# Nanobody recognition of an HTH LytTR-type domain

The target is an HTH LytTR-type domain-containing protein from Enterobacterales.

Target sequence: MAESGFISLELSRSQAPVTISKTAILFAEADNDTPESTHLHCVGGITHTVNGVFNDIAELLPRFIKTHRRDNGQPAVAIHDWNVSYIEKGNDASAVVYFTESGSSITVRESYEDIIAKFHAL

Starting nanobody, numbered sequentially along the chain: QVQLVESGGALVQPGGSLRLSCAASGRTSDIASMRWYRQAPGKEREWVAYISSRTGRTLYEDSVKGRFTISRDDARNTVYLQMNSLKPEDTAVYYCAAYVYDDDILFDYWGQGTQVTVSS

Predicted structure:
């Protein structure tokens, strides 16, 4: 029995079901206001807001590292490594994670050295 | 669709104050949050402040806490950034950004920026 390549969740605004391909998910982001909601940032610039606390939603990703993004209120993020292309050192103890989708990246509030150690430990 | 227009950028002396405005037009009822960013020449764009449209919760980057205040005027669909105790390192182009729902999909919209210069 093979584990599904899809995750079935509920959209936070409409409560409608949504089924999302694991390969489409770049990272999960904690909602700044609503602990019961999580943002799933997907390929194509699409972001779904789903029911679920961040830690529970992050555990649905096959492989991930946890950190904080440097912007947007600096929420917790879980970065799904399947779509990570490369990582560069950023300014002031930060790092930039580039995804395989052209023009897509996230700056994290954690040093380059610490971030690459987390990815190597997967 | 949402359009964002920043205004209020100026040349000010260190220790001075300035108020930036970001006027939103279009489908403004679906705005989830509004943010201010800044970018100094040759540097990465950095987040400055956040305000939730649902709750009014505000969040600030550490270097501006206590000096900058984000607020909104729902009647005018405008978000403000009150900047006090300005320092030369606050010199940047300031951008307004909004997350906006279209149905259940969240989209990111950006203004074109306004220049703030802090110098003697």
């Amino acid at each position: 029995m093979a584990e599904s390549g899809f995750i079935s969740l509920e959209l936070s605004r409409s409560q409608a079901p949504v089924t999302i391909s694991k390969t489409a998910i770049l990272f999960a982001e904690a909602d700044n206001d609503t602990p019961e909601s999580t943002h799933l940032h997907c390929v194509g610039g699409i972001t779904h807001t789903v029911n679920g606390v961040f830690n529970d939603i992050a555990e649905l990703l096959p492989r991930f590292i946890k950190t904080h993004r440097r912007d947007n209120g600096q929420p917790a993020v879980a970065i799904h490594d399947w779509n990570v292309s490369y990582i560069e050192k950023g300014n002031d103890a930060s790092a930039v994670v580039y995804f395989t989708e052209s023009g897509s990246s996230i700056t994290v509030r954690e040093s380059y050295e610490d971030i690459i150690a987390k990815f190597h430990a997967l | 669709q949402v359009q964002l227009v920043e205004s209020g950028g100026a040349l000010v002396q260190p220790g001075g104050s300035l108020r930036l405005s970001c006027a939103a037009s279009g489908r403004t009822s679906d705005i989830a949050s509004m943010r201010w960013y800044r970018q100094a020449p040759g540097k990465e764009r950095e987040w400055v402040a956040y305000i939730s449209s649902r709750t009014g919760r505000t969040l600030y980057e550490d270097s501006v806490k206590g000096r900058f205040t984000i607020s909104r005027d729902d009647a005018r669909n405008t978000v403000y950034l009150q900047m006090n105790s300005l320092k030369p390192e606050d010199t940047a182009v300031y951008y307004c950004a909004a997350y906006v729902y279209d149905d259940d999909i969240l989209f990111d919209y950006w203004g074109q920026g306004t220049q703030v210069t802090v110098s003697s």

Nothing here is measured in a laboratory: structures and outcomes alike are computed predictions.

## 1. Y101->L and L106->H

Swapped into the starting sequence, these CDR3 mutations impair predicted binding. Binder Y101 originally lies against target R13 and T49 and hydrogen-bonds to T49, while L106 rests on target T47 and pairs with its backbone. The variant cannot be placed reliably, so disruption of these contacts is only an inference.

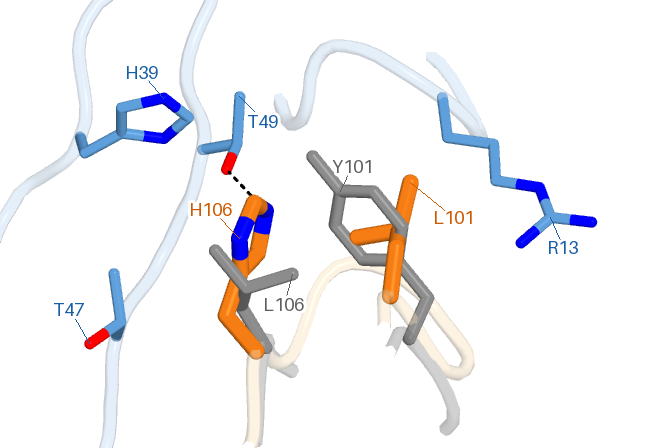
Y101->L and L106->H beside target R13, H39, T47 and T49, with old side chains gray, new ones orange and target residues blue. Only one of the repeated predictions is pictured each time, with dashes for its possible hydrogen bonds; the description keeps to bonds found in a majority of the models.

## 2. A32->D and R54->S

Introduced into this binder, the pair is a predicted improvement, and the variant becomes the parent sequence. Neither residue at CDR1 position 32 makes a lasting contact. In CDR2, S54 only grazes target D33, whereas R54 hydrogen-bonds to target T34, and binder S52 loses its bond to D33. These contacts do not explain the gain.

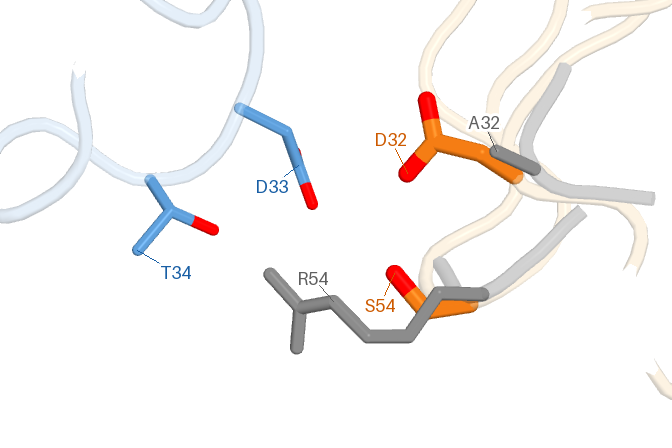
A32->D and R54->S with target D33 and T34.

## 3. T55->R and D104->S

Following these mutations, the complex shows greatly impaired predicted binding, and the parent stands. Its T55 in CDR2 hydrogen-bonds to target D33, while D104 in CDR3 touches target L11 and bonds to the backbone and side chain of S14. Arginine may be too long and serine too short, but the variant gives no dependable structure.

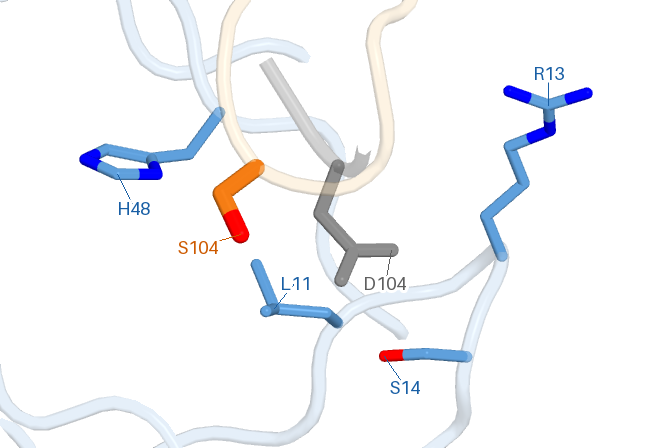
D104->S laid onto the parent's pose, near target L11, R13, S14 and H48.

## 4. D32->K, R57->K and D103->G

Swapped into the parent sequence, these changes boost predicted binding and are carried forward. Binder K32 forms a salt bridge with target D31 and touches H39, where aspartate has no steady partner. Binder K57 keeps the bond to the target N32 backbone and adds contact with D33, to which binder S52 bonds again. G103 preserves the binder's backbone bond to target R13. Charge complementarity plausibly helps, though no mutation is tested alone.

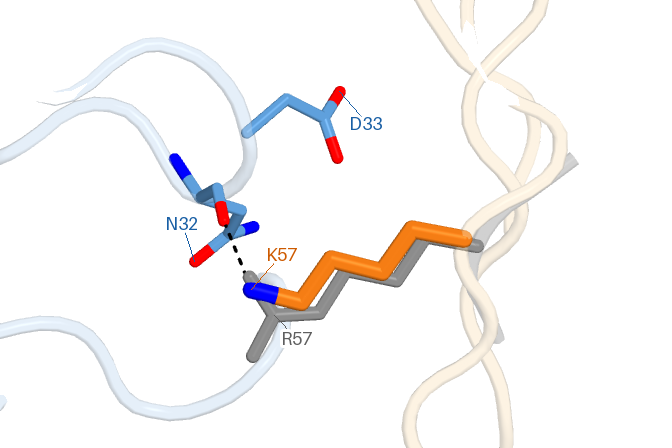
R57->K beside target N32 and D33.

## 5. S52->G and K57->R

Introduced together, these CDR2 mutations improve modelled binding and give the new parent sequence. G52 gives up serine's hydrogen bond to target D33, while R57 still bonds to the target N32 backbone. Binder K32 leaves target H39 and gains a salt bridge with D33, against which binder Y50 now settles. Removing the serine side chain may let these neighbours approach.

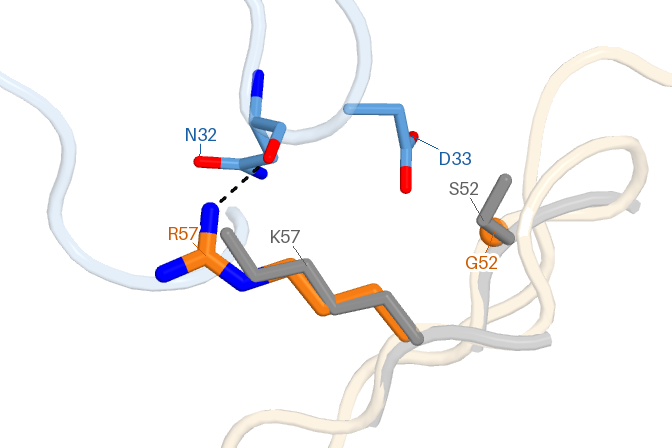
S52->G and K57->R beside target N32 and D33.

## 6. Y99->N, G103->K and D104->W

Following these CDR3 mutations, predicted binding falls sharply, and the parent is kept. Its Y99 lies against target N72, G103 bonds to target R13, and D104 to target S14. The variant's placement is uncertain, but a bulky tryptophan seems unlikely to reproduce the hydrogen bonds of a small carboxylate.

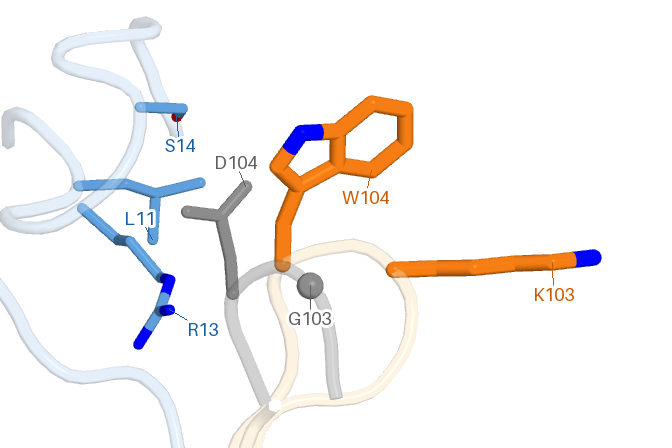
G103->K and D104->W near target L11, R13 and S14.

## 7. K32->N and R57->K

Swapped into the parent sequence, this pair leaves predicted binding about the same and is not retained. The binder's new asparagine hydrogen-bonds to target D31, replacing salt bridges with D31 and D33, and K57 keeps the bond to the target backbone. Binder Y37 and Y50 lose hydrogen bonds, while R35 and S53 gain them with target N72 and D33, respectively. These exchanges may offset one another.

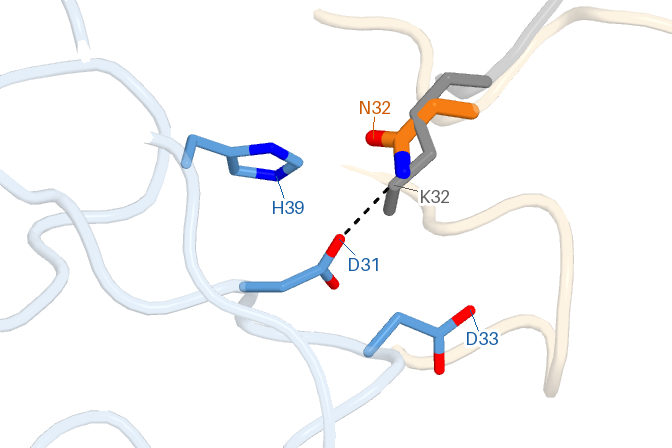
K32->N with target D31, D33 and H39.

## 8. Y99->D and D108->T

Introduced into CDR3, these mutations are roughly neutral for predicted binding, so the parent stays. D99 retains little of tyrosine's contact with target N72, and position 108 has no steady partner either way. Binder R35 now meets N72, and K32 meets target H39, perhaps compensating for the missing ring.

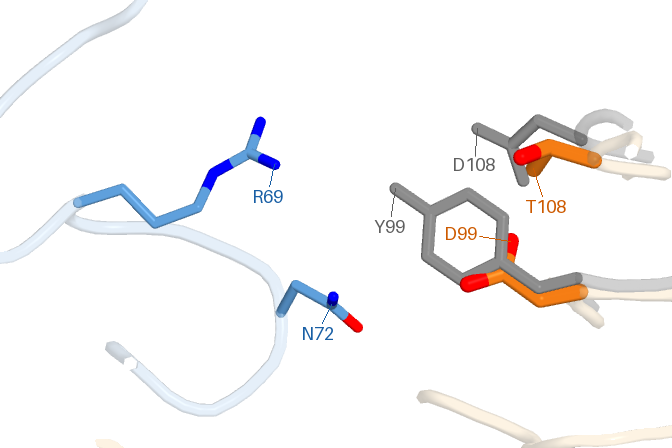
Y99->D and D108->T with target R69 and N72.

## 9. Y50->H, T55->R and L106->Q

Following these mutations, the complex shows much weaker predicted binding, and they are dropped. In the parent, Y50 in CDR2 spans target N32, D33 and N72 and joins T55 in hydrogen-bonding to D33, while L106 rests on target T47. Both patches may be disturbed, although no trustworthy structure emerges to show how.

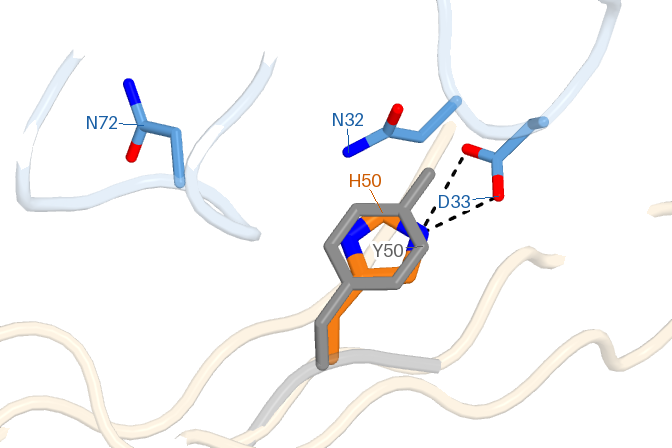
Y50->H beside target N32, D33 and N72.

## 10. D30->E, G52->L and R57->N

Swapped into the parent sequence, these changes severely impair predicted binding and are set aside. The variant's contacts are unresolved. Glutamate keeps the charge that pairs binder D30 with target R13 but lengthens the reach, leucine may crowd target D33, and asparagine may fall short of the target N32 backbone.

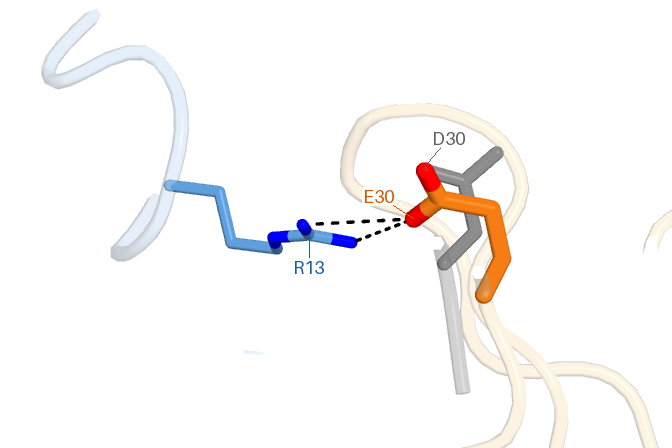
D30->E beside target R13.

## 11. Y99->K, G103->N and L106->W

Introduced into CDR3, this set is a large predicted setback and is not kept. The parent residues meet target N72, R13 and T47, respectively, but the variant has no reliable placement. Tryptophan could hinder backbone pairing at T47, and lysine could be repelled by target R69.

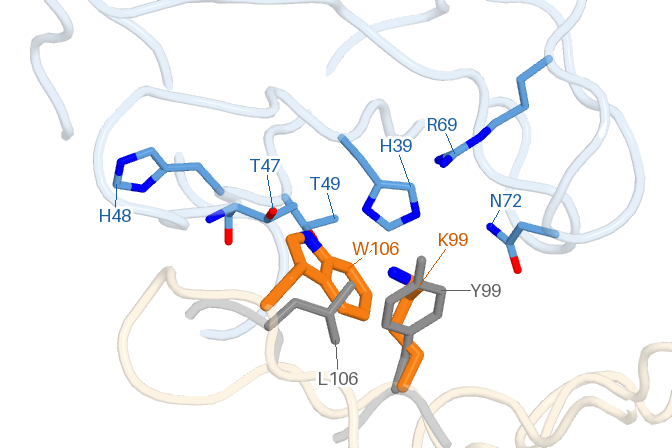
Y99->K and L106->W laid onto the parent's pose, with target residues including T47, T49, R69 and N72.

## 12. D30->G and K32->A

Following these CDR1 mutations, the complex shows impaired predicted binding, and the parent remains. G30 loses the salt bridge to target R13, and A32 loses those to target D31 and D33. Binder Y50 also withdraws from target D33 and N72. New backbone bonds from binder residues 53 to 55 to D33 apparently do not make up the difference.

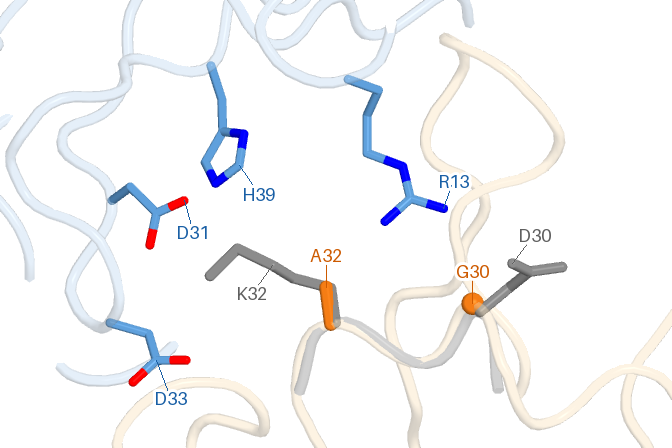
D30->G and K32->A with target R13, D31, D33 and H39.

## 13. D30->S, Y50->N and D104->P

Swapped into the parent sequence, these changes greatly weaken modelled binding and are discarded. With no dependable structure, the causes are inferred. Serine lacks the charge to pair with target R13, asparagine lacks the ring that covers target N32 and D33, and proline lacks a polar side chain for target S14.

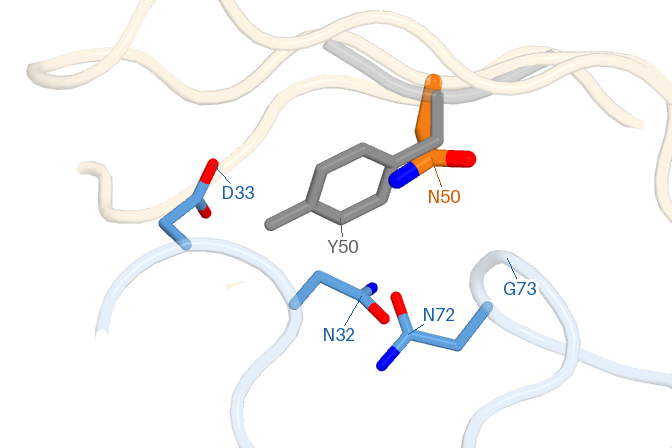
Y50->N laid onto the parent's pose, near target N32, D33, N72 and G73.

## 14. L59->H, Y101->E and G103->W

Introduced into this binder, the combination is a major setback for predicted binding, leaving the parent in place. H59 keeps leucine's contacts with target N32 and G73 and adds a bond to the N32 backbone. E101 still touches target R13 and bonds to T49 but no longer lies against T49. W103 loses the backbone bond to R13, and binder K32 and Y50 release target D33, which bonds to the CDR2 backbone instead. The losses seem to outweigh the new bonds.

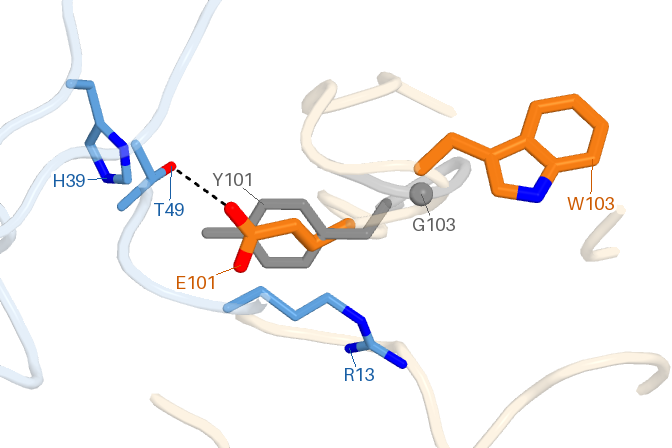
Y101->E and G103->W with target R13, H39 and T49.

## 15. R57->G and L106->G

Following these mutations, predicted binding is far weaker, and the parent is retained. Its R57 and L106 bond to the target backbone at N32 and T47. Glycine could still pair through its backbone, so lost side-chain contacts or added flexibility may be responsible, but the variant cannot be positioned with confidence.

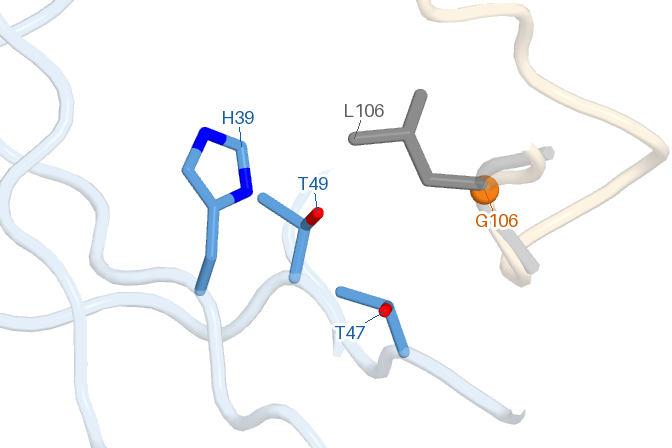
L106->G near target H39, T47 and T49.

## The resulting design

Variant 5 ranks best, with predicted binding far better than the start and a confidently modelled interface. Its net mutations are A32->K, S52->G, R54->S and D103->G.

Final sequence: QVQLVESGGALVQPGGSLRLSCAASGRTSDIKSMRWYRQAPGKEREWVAYIGSSTGRTLYEDSVKGRFTISRDDARNTVYLQMNSLKPEDTAVYYCAAYVYDGDILFDYWGQGTQVTVSS

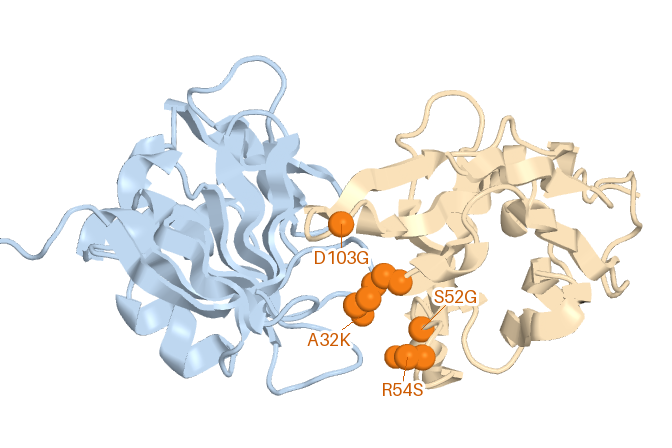
The final complex, with the target pale blue, the binder pale orange and side chains that differ from the start as orange spheres.

## What this target wants from a binder

At the target's acidic D31–D33 loop, the predictions favor polar partners: lysine or asparagine at binder position 32, tyrosine at 50, threonine at 55, and arginine or lysine at 57, with small residues at 52 and 54. Target R13 is met by an acidic side chain at binder position 30 and the backbone of G103.

Along target I46–T49, they favor aromatic Y101 and aliphatic L106 on the binder, with D104 hydrogen-bonding to target S14. Binder I105 covers target I46, and framework Y37 and W47 meet the target's D71–Q74 loop, although these positions are never varied. Binder Y99 appears more dispensable.

The predictions disfavor stripping both CDR1 charges, placing bulky residues at binder positions 52, 55 or 103, and replacing Y50, Y101, D104 or L106. Because every variant combines mutations, each single-position preference remains an inference.